# Fitting a minibinder to a helix-turn-helix protein

How does a small protein grip a helical surface where oily side chains lie among charged and polar groups? It has to cover the hydrocarbon while offering partners to the polar atoms that it takes out of water. That was the problem posed by our target, a helix-turn-helix domain-containing protein from Lachnospiraceae. All structures and binding effects here were evaluated by computer, and none was measured.

The target sequence: MLVYPAEAQEHVLHQSFIQIILARIIPLFQLTEKSNVGSEDLIYQTVSYIAAHYTEELTLPKMAHDLGVSQSTLSRVFSGTFHMNFNRYLNEARLDYACNLLLHSDRTILDICIHAGFESQRTFNRVFQERYHMSPREYRKQVKK

The starting design, a 77-residue minibinder: MSEKEKKDEKYRLFGPAAIKLSSYARAGLIDPELAEKFQERMKRLASSDEDTREEFREILKEMEEAFERFREERAAQ

The two are predicted to dock like this:
């Protein structure tokens, strides 16, 4: 007995879900290859790059290198268009994901911190407190009650 | 409003929308086929030369509504 009907259905659904996520992530963050490069906007690439990579270890130099621009050019996108620096923009993205996990999963605070891409729980707690004026644990209790 | 200001505001709407969609998808909080439709709409609007700011505001509202429906269905489980 190798496969149960319920487990086979679950595997098919799980595989389809993964493929849909990959299809979205890949096309959303694809860069125009070769031909119409002049039509791609650095601001568009900045948004797309952060959405794809905010859970990973990420720095302004690495992002600038990956996008093929100088750090000063990339920094001006954040300040000029988004009115915040790279680290703040990145933290906002990570916090949004963390809040979703706090409200809609049973993951521990530490697990959420790691999956959202924060370098340490101390940093996560500090950034979270500055943004929401409460701890992640308090945030979770406020909504789940 | 100048063309530059309109374009900058479009991206200030696109950024949060893209992050929100990515966050919902990674957390399993949105129907995958619906998230794909939102992604395609956002890609078209971001690439458009037209003023798509209102469409991005509408997408944010629609994603929130889709998330609430998804949550309610799971809670009723």
């Amino acid at each position: 007995m190798l496969v149960y009907p319920a487990e086979a259905q679950e595997h098919v659904l799980h595989q389809s879900f993964i493929q849909i996520i990959l299809a979205r992530i890949i096309p959303l963050f694809q860069l125009t290859e070769k031909s119409n490069v002049g039509s791609e906007d650095l601001i568009y690439q900045t948004v797309s790059y952060i959405a794809a990579h905010y859970t990973e270890e990420l720095t302004l130099p690495k992002m600038a290198h990956d996008l093929g621009v100088s750090q000063s050019t990339l920094s001006r996108v954040f300040s000029g268009t988004f009115h915040m620096n790279f680290n703040r923009y990145l933290n906002e993205a990570r916090l949004d994901y963390a809040c979703n996990l706090l409200l809609h999963s049973d993951r521990t605070i530490l697990d959420i911190c790691i999956h959202a891409g924060f370098e340490s729980q101390r940093t996560f707690n500090r950034v979270f407190q500055e943004r929401y004026h409460m701890s992640p644990r308090e945030y979770r209790k406020q909504v789940k009650k | 409003m100048s063309e530059k200001e309109k374009k900058d505001e479009k991206y200030r709407l696109f950024g949060p929308a893209a992050i929100k969609l990515s966050s919902y998808a990674r957390a399993g909080l949105i129907d995958p086929e619906l998230a794909e439709k939102f992604q395609e709409r956002m890609k078209r609007l971001a690439s458009s030369d037209e003023d798509t700011r209102e469409e991005f505001r509408e997408i944010l509202k629609e994603m929130e509504e889709a998330f609430e429906r998804f949550r309610e269905e799971r809670a009723a489980q």

At the outset, the first of the binder's three helices made most of the contacts. Its Tyr11 and Phe14 lay against the target around Tyr44, while its Lys20, Ser23 and Arg26 reached the region of target Asp96, Tyr97 and Asn100. A script chose the edits, applying each set to the best design so far, which we will call the parent.

## Trial 1. S23Q, A35W, Q39W and F67N

Together, S23Q, A35W, Q39W and F67N made the modelled interaction far weaker. In the parent, binder Ser23 hydrogen-bonded to target Asn100, while Gln39 and Phe67 touched target Leu28 and His104, respectively. Binder Ala35 had no lasting partner. The variant could not be placed reliably, so no single edit could be blamed, and all were discarded.

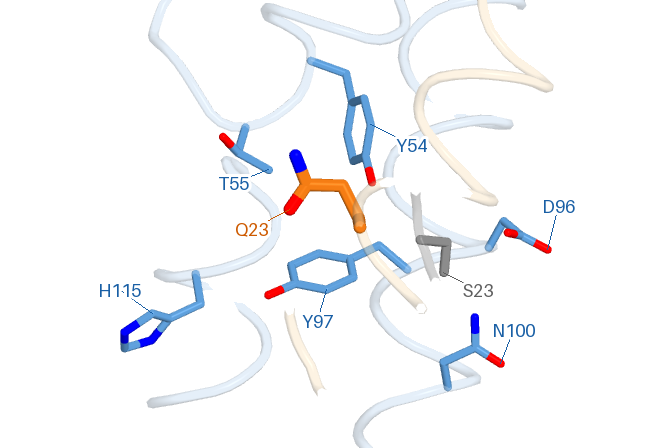
S23Q laid onto the parent's pose near target Asp96, Tyr97 and Asn100, with the old side chain gray, the new one orange and target residues blue. Each close-up shows one of several predicted models, with close polar atoms joined by dashes; the text goes by what most predictions agree on, which may be fewer bonds.

## Trial 2. Y11F

Y11F outperformed the parent in silico and was kept. Without its hydroxyl, this helix 1 ring still lay against target Ile43 and Tyr44, although it left Phe82. Binder Asp8 also gained a hydrogen bond to target Thr81. A plain phenyl ring was plausibly easier to bury in this oily patch.

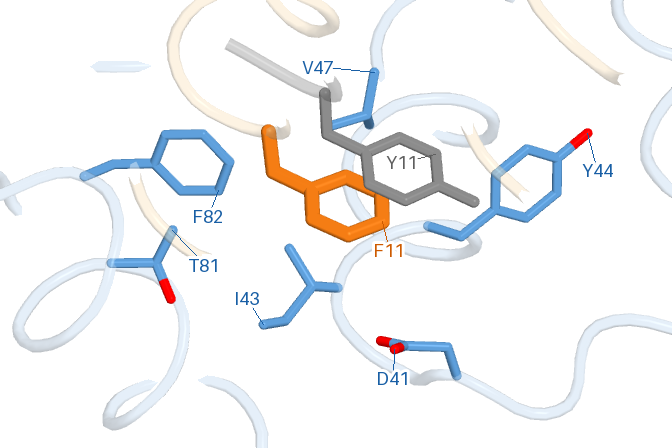
Y11F beside target Ile43, Tyr44, Thr81 and Phe82.

## Trial 3. R26E, A35P and S47Q

The predicted effect of R26E, A35P and S47Q was strongly negative, and the parent stayed. Binder Arg26 had hydrogen-bonded to target Thr55 and the Ala52 backbone, while binder Ser47 had grazed target Tyr44. No dependable arrangement emerged for the variant. Either reversing the charge or putting proline into helix 2 could have been disruptive, but the edits were not separated.

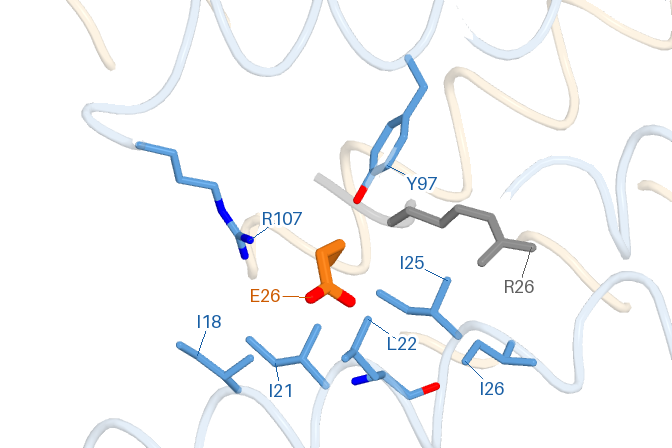
R26E overlaid on the parent's pose, with target Ile21, Leu22 and Tyr97 among the residues drawn.

## Trial 4. S47L

S47L gave a better predicted binder, which became the parent. Where serine on helix 2 had only brushed target Tyr44, leucine settled against it, probably covering more of the aromatic surface. Binder Lys7 and Phe11 also came into contact with target Glu40, although binder Gln39 lost a hydrogen bond to the backbone of target Leu28.

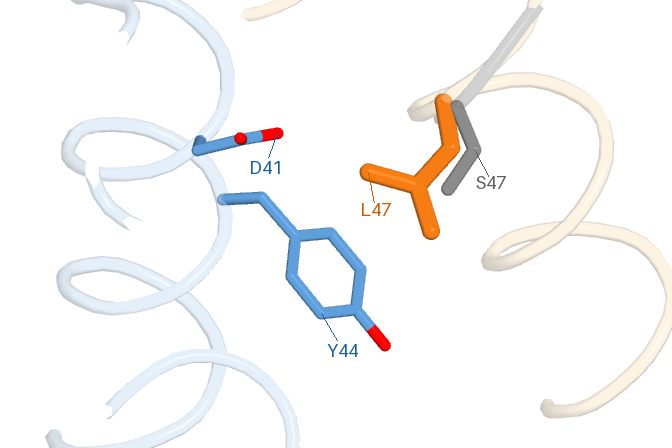
S47L near target Asp41 and Tyr44, with the old binder laid onto the new pose.

## Trial 5. L29A

With L29A, the modelled interaction got weaker, so leucine stayed. From the loop after helix 1, binder Leu29 had spanned target Asn100 and His104. Alanine reached only the histidine, suggesting that the longer side chain provided useful coverage.

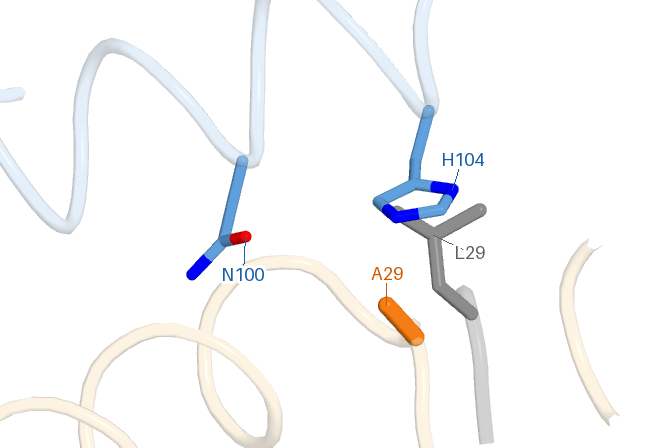
L29A beside target Asn100 and His104.

## Trial 6. R26K

R26K left predicted binding about the same and was not adopted. Lysine preserved this helix 1 position's packing against target Tyr54, Thr55 and Tyr97, but lacked arginine's hydrogen bonds to Tyr54, Thr55 and the Ala52 backbone. Those bonds therefore seemed dispensable, though salt bridges also rearranged elsewhere.

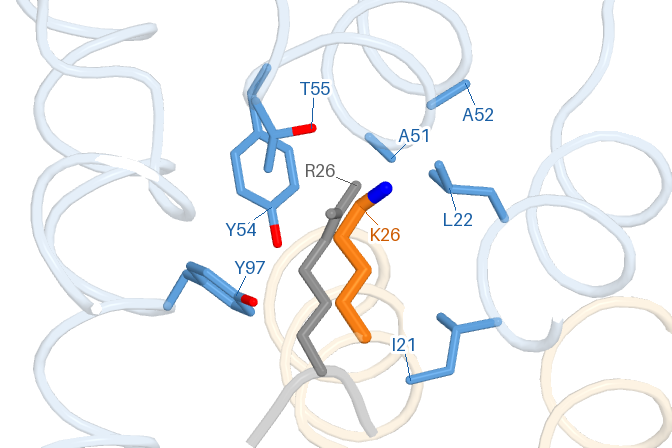
R26K among target Ala52, Tyr54, Thr55 and Tyr97.

## Trial 7. E40K

E40K made little difference in silico, and the parent stood. The binder's glutamate on helix 2 had no regular partner, whereas lysine rested against target Leu28. Binder Glu36 and Gln39 gained contacts with that leucine too, so touching more of the target did not in itself improve the prediction.

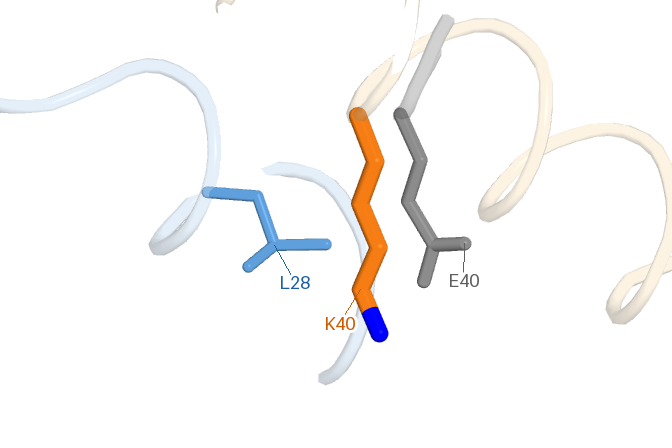
The binder edit E40K beside target Leu28.

## Trial 8. R26L

R26L produced a far poorer predicted binder and was rejected. Arginine had lain along target Tyr54, Thr55 and Tyr97, but with leucine the binder found no convincing placement. Since lysine had been tolerated, the site appeared to prefer a long, flexible side chain with a positive tip.

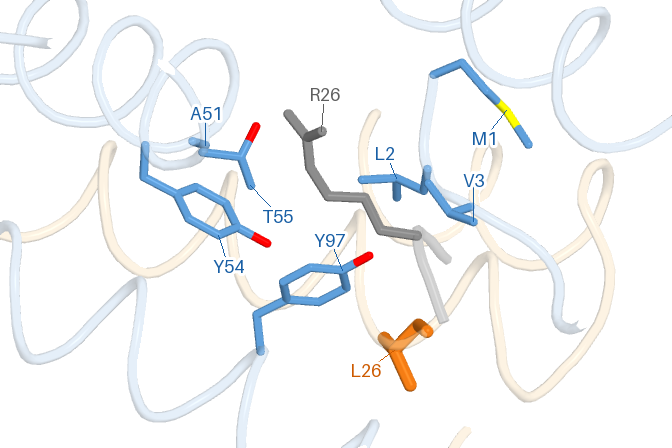
R26L superimposed on the parent's pose near target Tyr54, Thr55 and Tyr97.

## Trial 9. R71K

The predicted effect of R71K was roughly neutral, so arginine remained. On helix 3, it had leaned against target His104, which lysine only skimmed. That contact apparently contributed little.

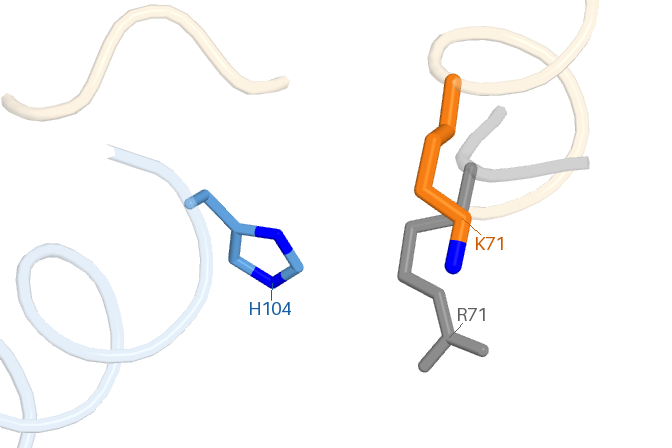
R71K next to target His104.

## Trial 10. K43E

K43E underperformed badly in silico and was dropped. Binder Lys43, on helix 2, had touched target Leu28 and Tyr44. With glutamate, the binder adopted a different pose, bringing this position against target His14 and Phe17. One possible reason was repulsion from the target's acidic Glu40 and Asp41, close to Tyr44.

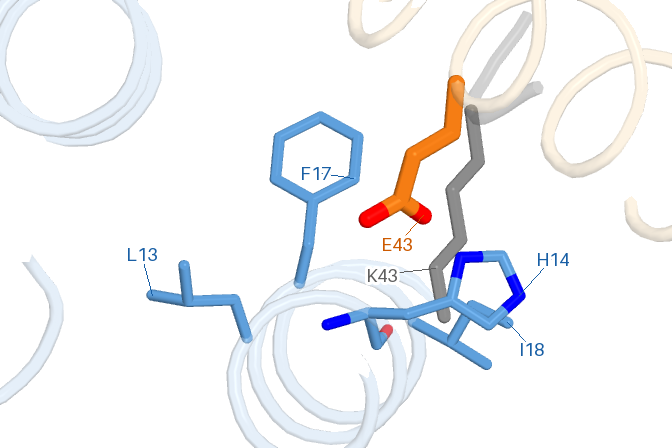
K43E near target His14 and Phe17, with the old binder laid onto the new pose.

## Trial 11. G15S, R26K and F67M

G15S, R26K and F67M strengthened the modelled interaction, and all were carried forward. On helix 1, Gly15 had scarcely reached target Val47 and Tyr89. Serine fitted against these and Phe82, and hydrogen-bonded to Tyr89. On helix 3, Met67 met target His104, which Phe67 no longer held in this parent. Binder Lys26 retained arginine's packing and its bond to the target Ala52 backbone. Because R26K alone had been neutral, the other edits were likelier sources of the gain, though neither was isolated.

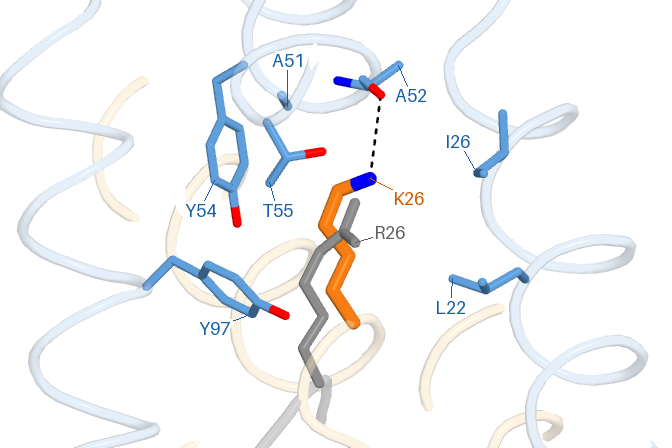
R26K with target Ala52, Tyr54, Thr55 and Tyr97.

## Trial 12. F11R

F11R was expected to hurt binding severely, and phenylalanine stayed. Arginine formed a salt bridge with target Glu40 and still touched Ile43, but gave up Tyr44 and Phe82. The pose shifted, and binder Arg12 lost its hold on target Thr81. The new charge pair apparently could not replace a ring in this hydrophobic patch.

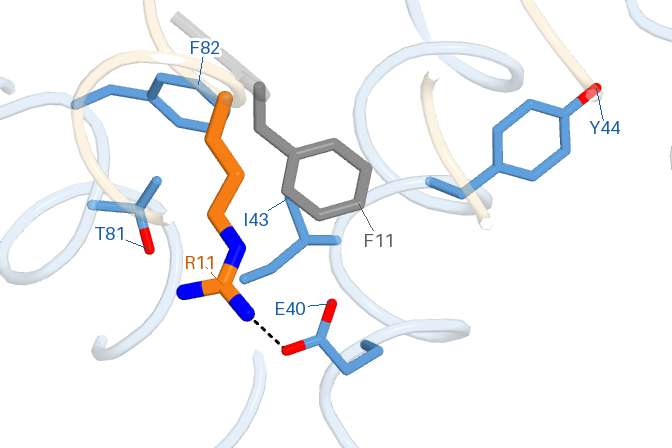
F11R among target Glu40, Ile43, Tyr44 and Phe82.

## Trial 13. E36K

After E36K, the modelled interaction was essentially unchanged, and the edit was set aside. Glutamate on helix 2 had only grazed target Arg24 and Leu28, and lysine found no lasting partner. Charge seemed to matter little at this peripheral position.

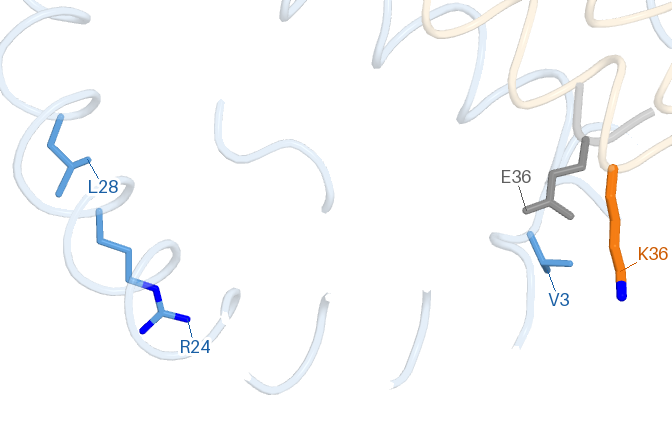
E36K with target Val3, Arg24 and Leu28.

## Trial 14. K7S, A18G and E36Y

Combining K7S, A18G and E36Y gave a much poorer predicted binder, so the parent was retained. Binder Lys7 had formed a salt bridge with target Glu40, while binder Ala18 and Glu36 had made only glancing contacts. The variant's placement was uncertain. Losing the bridge or loosening helix 1 with glycine might have contributed, but the cause remained unresolved.

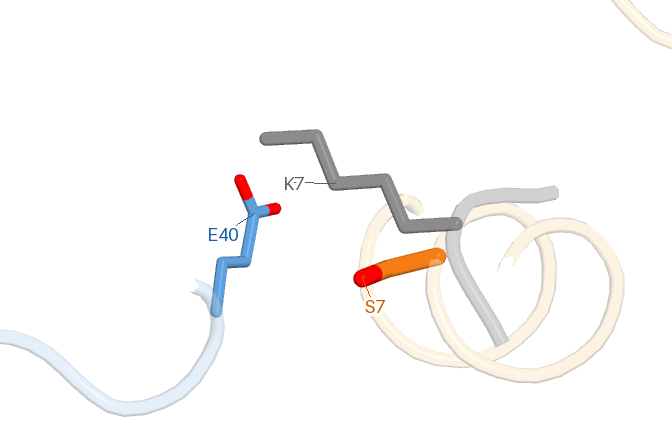
K7S laid onto the parent's pose beside target Glu40.

## Trial 15. K7R, P16K, R71V and R74L

K7R, P16K, R71V and R74L had a positive predicted effect, and all were kept. Binder Arg7 touched target Glu40 without lysine's salt bridge, and Val71 only brushed target His104, losing arginine's hydrogen bond. Binder positions 16 and 74 had no stable contacts before or after. Although binder Ala27 newly met target Tyr97, the contacts did not readily explain the gain.

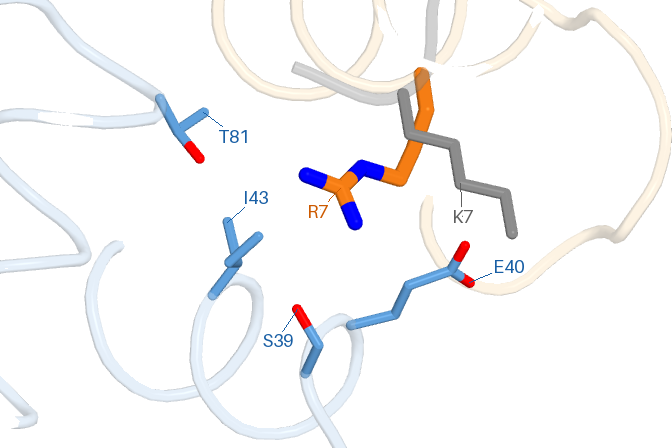
K7R near target Ser39, Glu40, Ile43 and Thr81.

## Trial 16. A27K

A27K underperformed the parent in silico and was discarded. Alanine, late in helix 1, had touched only target Tyr97. Lysine also reached Asn100 and Leu101, hydrogen-bonding to Asn100 and the Tyr97 backbone. However, binder Ser23 and Tyr24 lost their contacts with Asn100, and binder Ile19 left target Asp96. The larger residue seemed to displace its neighbours.

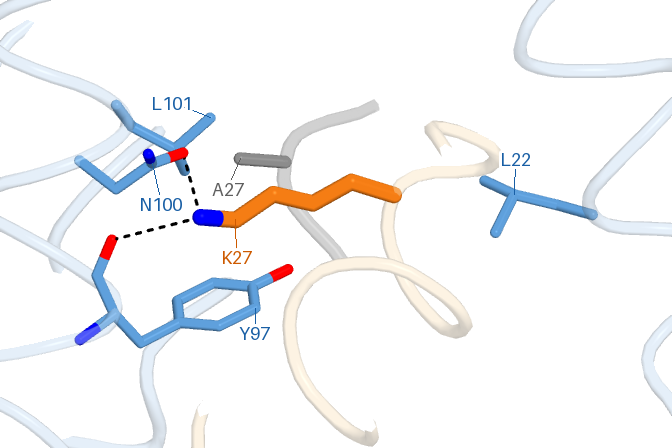
A27K beside target Tyr97, Asn100 and Leu101.

## Trial 17. A18S, L29R and Q39M

A18S, L29R and Q39M weakened the modelled interaction and were not kept. Binder position 18 still made only light contact, and position 39 remained unengaged. In the loop, Arg29 hydrogen-bonded to the backbone of target His104 but lost leucine's contact with Asn100, and the pose shifted. That loss echoed L29A, although the accompanying edits prevented firm attribution.

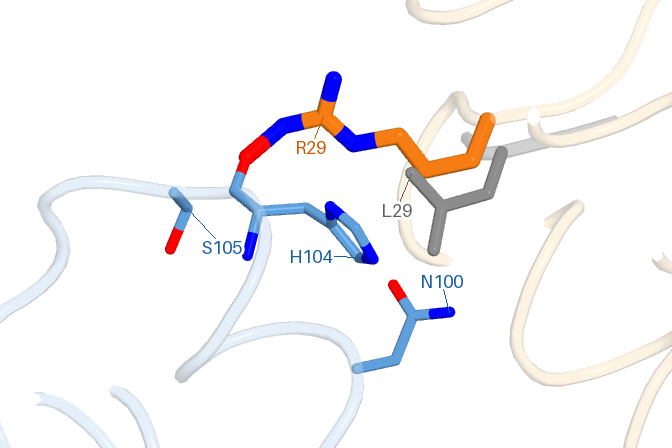
L29R with target Asn100, His104 and Ser105.

## What the predictions favored

The best design came from trial 15 and was a far better predicted binder than the start. It carried K7R, Y11F, G15S, P16K, R26K, S47L, F67M, R71V and R74L.

Its sequence: MSEKEKRDEKFRLFSKAAIKLSSYAKAGLIDPELAEKFQERMKRLALSDEDTREEFREILKEMEEAMERFVEELAAQ

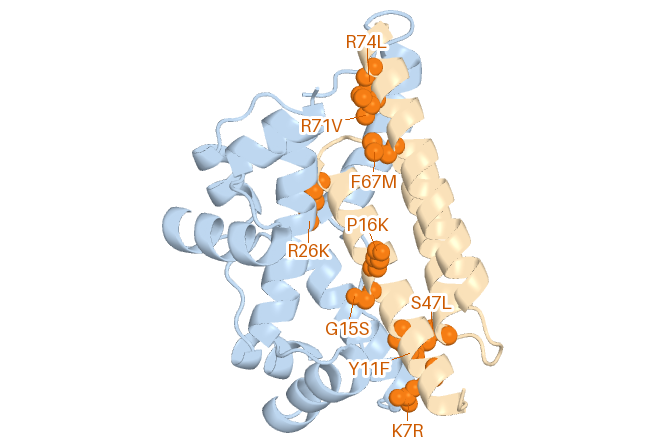
The final complex, with the target pale blue, the binder pale orange and side chains that differed from the start as orange spheres.

The binder's first helix carried most of the modelled interface. Around target Ile43, Tyr44 and Val47, the predictions favored hydrophobic cover: phenylalanine at binder position 11 and leucine at 47, alongside the unedited Phe14. A small hydrogen-bonding serine at 15 fitted against target Tyr89, and methionine at 67 against target His104, though both arrived in a combined edit.

Farther along, binder Lys20 and Ser23 supplied polar partners for target Asp96 and Asn100. Here the predictions favored a long, positive lysine or arginine at binder position 26, a small alanine at 27 and a leucine at 29 to span target Asn100 and His104. They disfavored arginine at 11, leucine at 26, lysine at 27, alanine at 29 and glutamate in place of Lys43. Above all, they argued against adding a salt bridge or hydrogen bond at the cost of packing already in place.